The target is a DDE-type integrase/transposase/recombinase from Bacilli, possibly a single domain of it. Its site consists of strands and adjoining loops, where hydrophobic side chains lie among acidic, basic and polar ones.

Target sequence: KKFKPGYSLSDHINRKNLIQTEPTKKNKVWSTDITYIPTQQGRDYLSTIMDRYTKKVIAWDLGKRMTVELVQKTLNKAIKSQDYPEAVILHSDQGSQYTSLEYEELLKYYGMTHSFSR

Starting 71-residue minibinder: MTEEEIIALARESYSEIIDGILERRGLPQDPELRRILRNIFSSIARKGEVSPAMAEQIVEAGLEIYRRKAQ

Structures and outcomes all come from computation, with no experimental measurement. Each candidate is compared with the reference, the best design so far.

## Candidate 1

The edits are S43K, K47M and Y66H. Binder Ser43 rests on target Ile37, Tyr66 grazes Gln40, and Lys47 touches Thr35 and Thr48 and forms a salt bridge with Asp33. Predicted binding is reduced. Lys43 hydrogen-bonds to the target's Tyr36 backbone and Met47 reaches its Met50, but these gains may not repay the lost salt bridge.

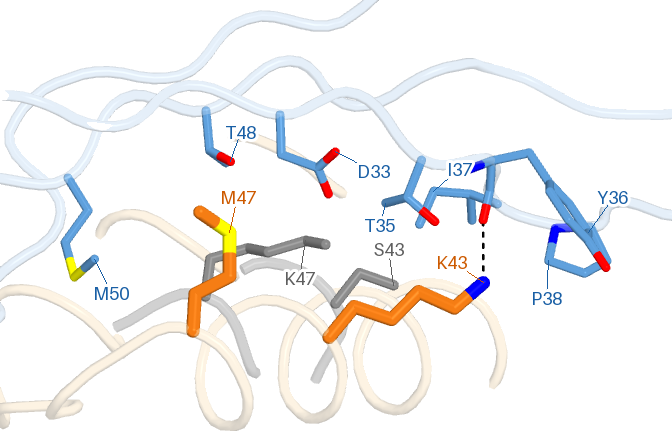
K47M and S43K near target Asp33, Thr35 and Tyr36, with old side chains gray, new ones orange and target residues blue. In every panel, a dashed line is a polar contact in that particular model; the discussion ignores those that don't recur across predictions.

## Candidate 2

L22I and L37A alter binder residues without steady target contact, while I44A shortens a helix 2 side chain lying against target Leu46, Val57 and Trp60. The modelled interface improves, and all three edits enter the reference. Ala44 only brushes target Leu46, Thr48 and Val57, so added contact is not the explanation. A small residue may let the helix settle better, though the other edits could contribute.

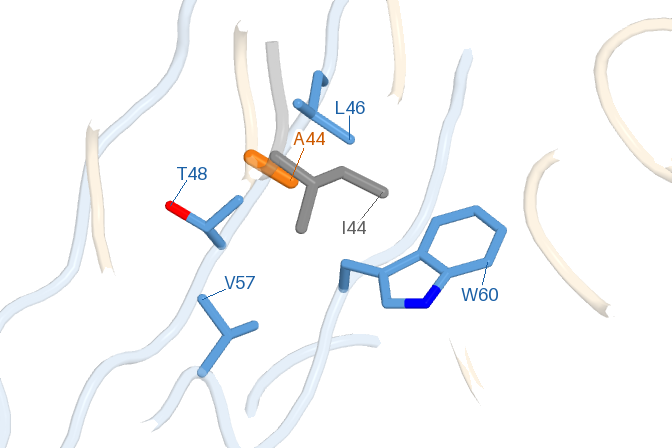
I44A beside target Leu46, Thr48, Val57 and Trp60.

## Candidate 3

This candidate combines E32I, I65R and R68L. Binder Glu32 skims target Gln40, Ile65 sits against Thr39 and Asp44, and Arg68 bonds to Asp44 and the Gln41 backbone. Predicted binding is greatly reduced, with no reliable placement of the binder. Burdening a packing position with charge while removing a salt bridge plausibly unseats helix 3.

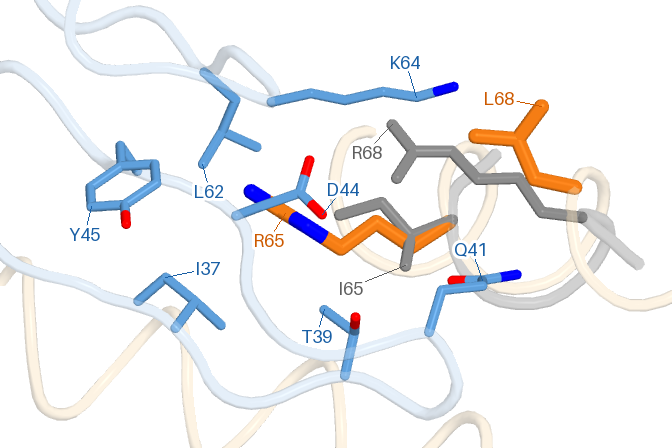
R68L and I65R overlaid on the reference pose, near target Thr39, Asp44 and Lys64.

## Candidate 4

I40Y, I65F and Y66V come together. Binder Ile40 contacts target Ile37 and Leu62, Ile65 contacts Thr39 and Asp44, and Tyr66 has no steady partner. The modelled interface deteriorates sharply, and the binder's position becomes uncertain. Aromatic rings may be too bulky for the spaces the two isoleucines fill.

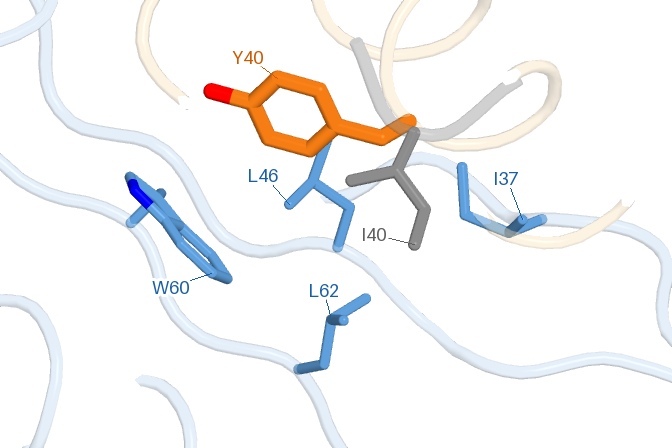
I40Y overlaid on the reference pose, near target Ile37 and Leu62.

## Candidate 5

Here the edits are E49D, I58K and I65V. Binder Glu49, in a loop, makes backbone hydrogen bonds with target Lys55 and Val57 and leans on Lys56. Binder Ile58 covers target Trp60, and Ile65 meets Thr39 and Asp44. The combination is expected to hurt badly, leaving no convincing docked arrangement. Two side chains shorten and a hydrophobic one becomes charged, and any of these could be responsible.

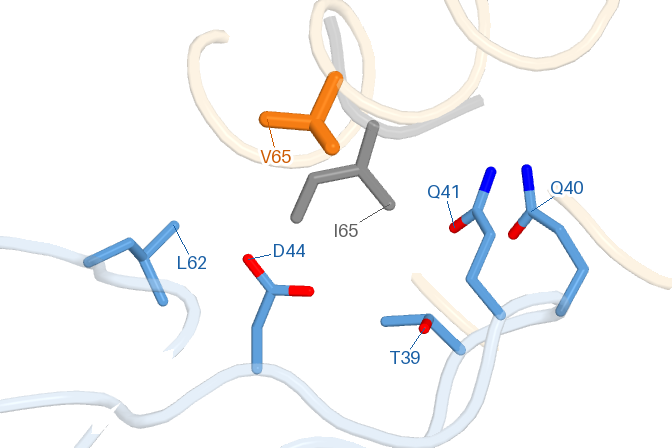
I65V overlaid on the reference pose, near target Thr39 and Asp44.

## Candidate 6

A44M, R68A and A70E replace the binder's Ala44, lightly touching target Leu46, Thr48 and Val57; Arg68, paired with target Asp44; and Ala70, grazing target Gln41. The candidate is predicted to bind more weakly. Met44 gains packing against target Leu46 and Trp60, but Ala68 cannot form the salt bridge, which is a likely cost.

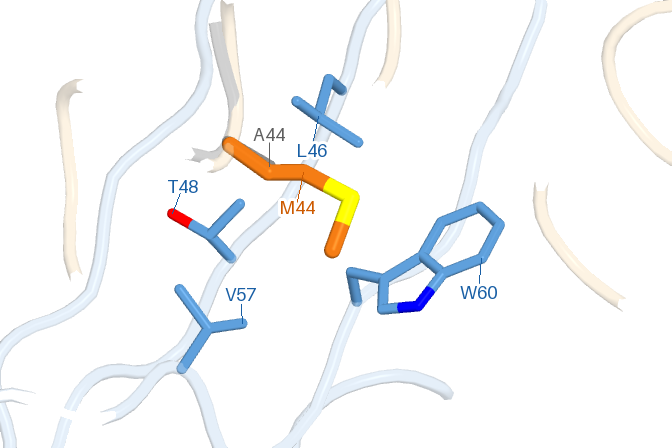
A44M beside target Leu46 and Trp60.

## Candidate 7

K47E and R68K alter the binder's salt-bridge partners for target Asp33 and Asp44, and I65Y replaces its contact with target Thr39 and Asp44. Predicted binding falls steeply. Tyr65 hydrogen-bonds to target Asp44, but Glu47 puts negative charge beside Asp33, and Lys68 holds no steady contact. Repulsion probably contributes, and lysine may lack arginine's reach and bonding geometry.

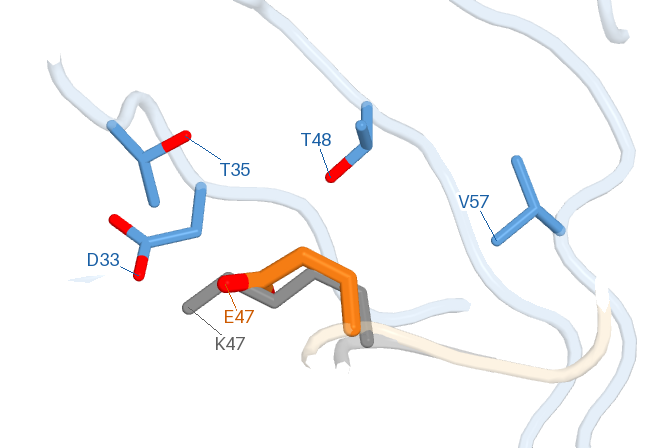
K47E near target Asp33 and Thr48.

## Candidate 8

The edits are A44L, M54I and R68Y. Binder Ala44 brushes target Leu46, Thr48 and Val57, Met54 spans Val57, Ile58 and Trp60, and Arg68 bridges to Asp44. The modelled interface deteriorates markedly. Leu44 packs against target Leu46 and Trp60, but Ile54 hardly reaches Trp60, and Tyr68 keeps only the contact with Lys64. These losses seem to outweigh the new packing.

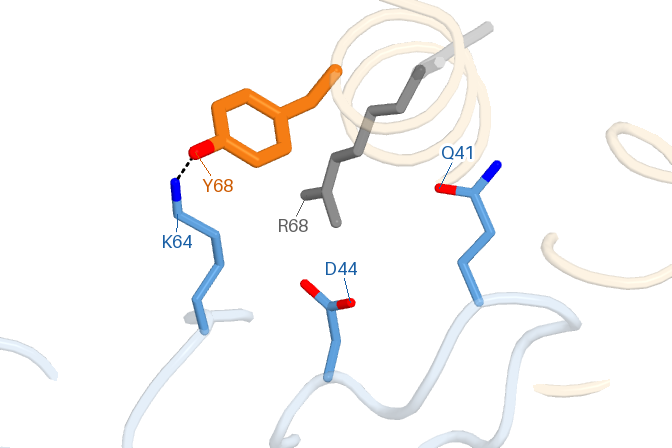
R68Y near target Gln41, Asp44 and Lys64.

## Candidate 9

I58V, I65L and Y66H all fall in helix 3, where Ile58 touches target Trp60, Ile65 touches Thr39 and Asp44, and Tyr66 has no steady contact. They are expected to hurt severely, and no dependable binding arrangement emerges. The first two are chemically mild, suggesting that side-chain shape matters along this helix.

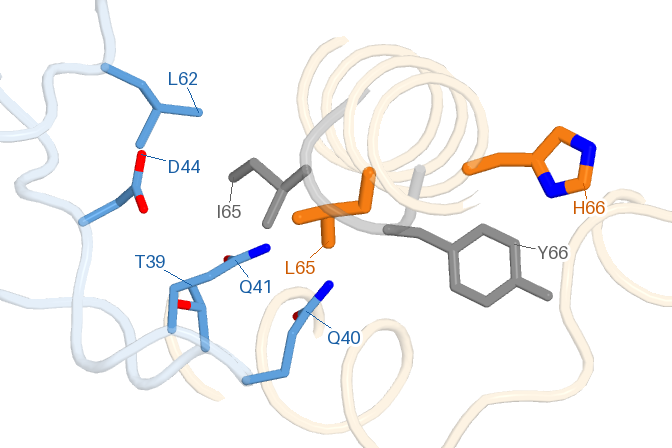
I65L and Y66H overlaid on the reference pose, near target Thr39, Gln40 and Asp44.

## Candidate 10

This candidate carries E49I, R68A and A70T. Binder Glu49 lies along target Lys55 to Val57, Arg68 engages Asp44 and Gln41, and Ala70 skims Gln41. Predicted binding is much reduced, and the binder cannot be placed reliably. R68A costs less in candidate 6, so losing the acid beside the target's lysines may add to the damage.

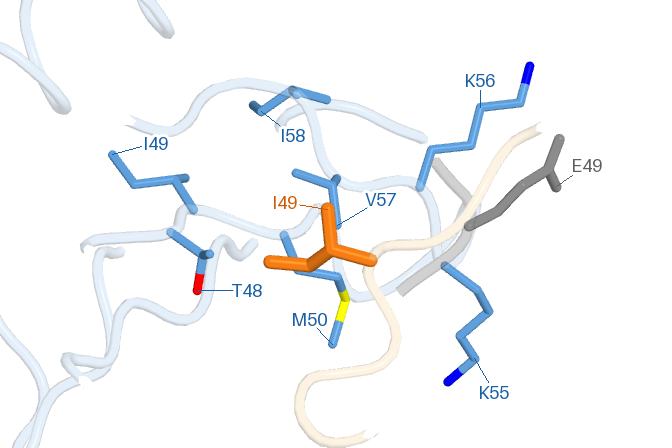
E49I overlaid on the reference pose, near target Lys55, Lys56 and Val57.

## Candidate 11

I6E changes a binder residue with no steady target contact, M54Q one packed against target Val57, Ile58 and Trp60, and I58M one resting on Trp60. The candidate is predicted to bind more tightly and becomes the reference. Gln54 hydrogen-bonds to the target's Val57 backbone, while Met58 keeps the Trp60 contact. Satisfying an exposed backbone group could explain the gain, although no edit is tested alone.

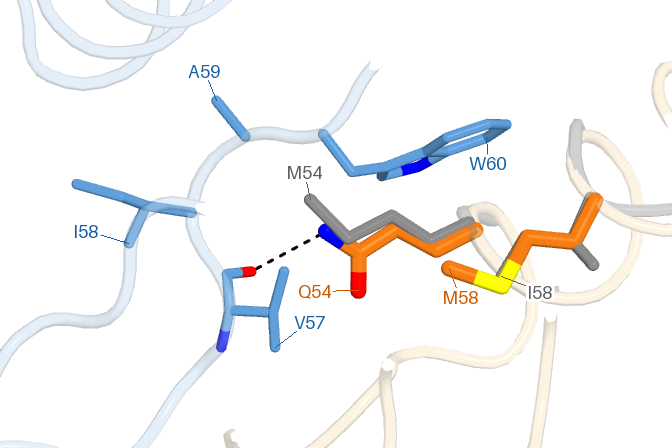
M54Q and I58M beside target Val57, Ile58 and Trp60.

## Candidate 12

A44L, E49I and R68I replace the binder's light contact near target Leu46, its acid against Lys56 and its salt bridge to Asp44. The modelled interface deteriorates greatly. Ile49 retains the backbone bonds and Leu44 reaches target Trp60, but the binder shifts, and its Ile65 and Ile68 lose their hold. Added bulk and the missing salt bridge may together displace helix 3.

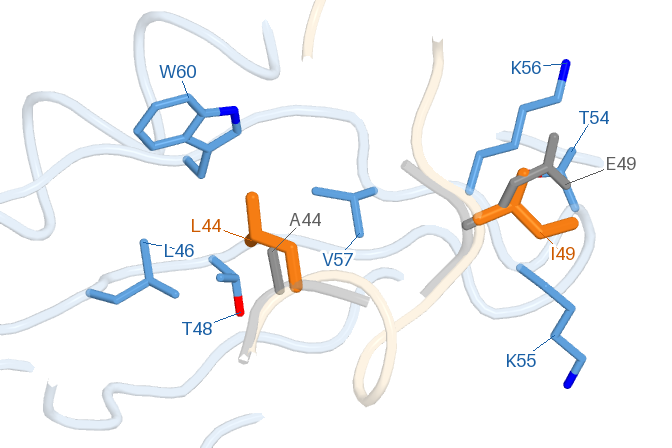
E49I and A44L near target Leu46, Lys56, Val57 and Trp60.

## Candidate 13

E4D edits a binder residue without steady target contact, while Q57S and M58L edit two that lie on target Trp60. Predicted binding is strongly reduced. Both Ser57 and Leu58 still touch the tryptophan, so the contacts leave this drop unexplained.

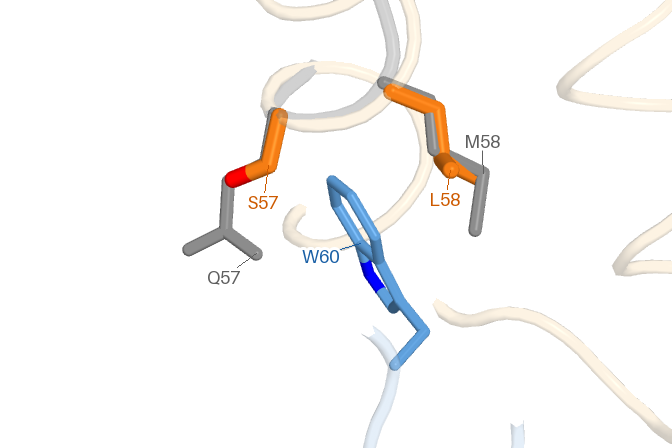
Q57S and M58L beside target Trp60.

## Candidate 14

The edits are E49D, I65H and K69L. Binder Glu49 adjoins target Lys55 to Val57, Ile65 meets Thr39 and Asp44, and Lys69 rests on Gln40. A large loss of binding is predicted, with no trustworthy docking. Every replacement of Ile65 so far accompanies a large drop, hinting at a close fit, though other edits are always present.

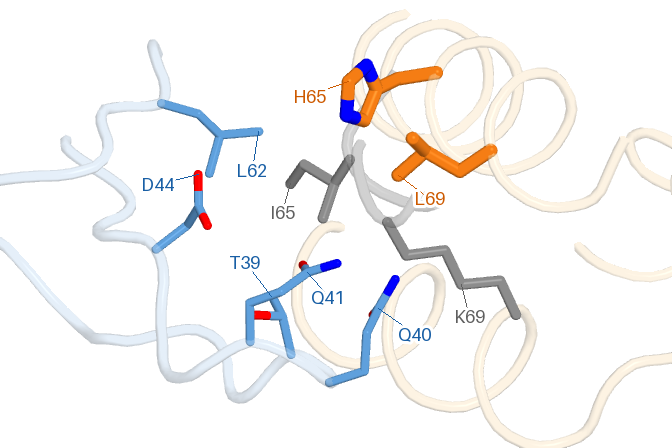
I65H and K69L overlaid on the reference pose, near target Thr39, Gln40 and Asp44.

## Candidate 15

K47M replaces the binder's partner for target Asp33, while Q57R and M58L change two contacts with target Trp60. The set is expected to hurt. Arg57 and Leu58 stay on the tryptophan, and Met47 touches target Ser31, Thr32, Asp33, Thr48 and Met50. As in candidate 1, wider packing apparently fails to replace the charge pair.

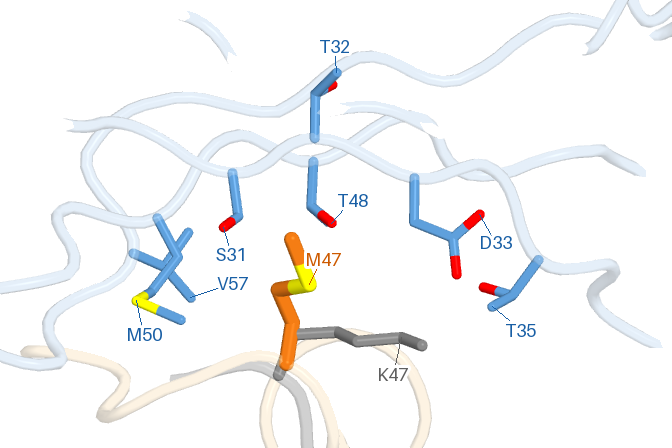
K47M among target Ser31, Thr32, Asp33, Thr48 and Met50.

## Candidate 16

A44S, E49H and Q54M alter binder Ala44, near target Leu46; Glu49, against target Lys56; and Gln54, bonded to the target's Val57 backbone. Predicted binding is reduced. Ser44 and His49 keep their predecessors' contacts, while Met54 trades the hydrogen bond for packing. This supports a role for glutamine, though the lost acid or added hydroxyl could also matter.

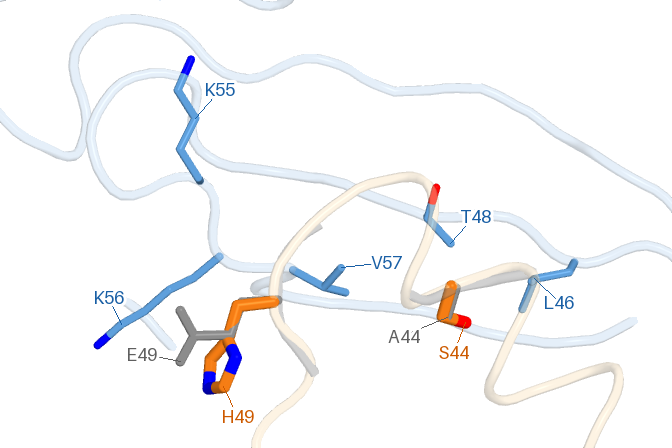
E49H and A44S near target Leu46, Thr48, Lys56 and Val57.

## The resulting design

Candidate 11 is the best overall, carrying I6E, L22I, L37A, I44A, M54Q and I58M. Its modelled interface is confident and much improved over the start.

Final sequence: MTEEEEIALARESYSEIIDGIIERRGLPQDPELRRIARNIFSSAARKGEVSPAQAEQMVEAGLEIYRRKAQ

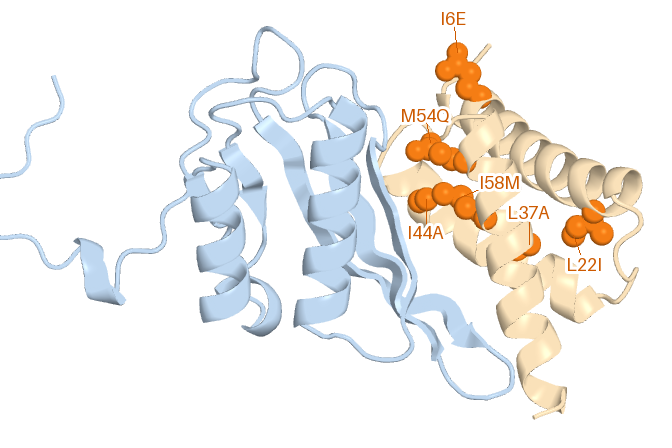
The whole final complex, with the target pale blue, the binder pale orange and side chains that differ from the start as orange spheres.

The predictions favor a binder with positive charges facing both target aspartates: Lys47 for Asp33 and Arg68 for Asp44. Between them, binder Ile40 packs against target Ile37 and Leu62, Ile65 fits against Thr39 and Asp44, and Gln57, Met58 and Ala61 cover Trp60. Binder Glu49 pairs its backbone with target Lys55 and Val57, and Gln54 adds a hydrogen bond to the Val57 backbone. Binder position 44 appears best as alanine.

Since edits always come in groups, individual preferences remain inferences. The predictions argue against trading either salt bridge for packing, placing an acid beside target Asp33, enlarging binder Ala44, or replacing binder Glu49 or Ile65, even with close chemical relatives.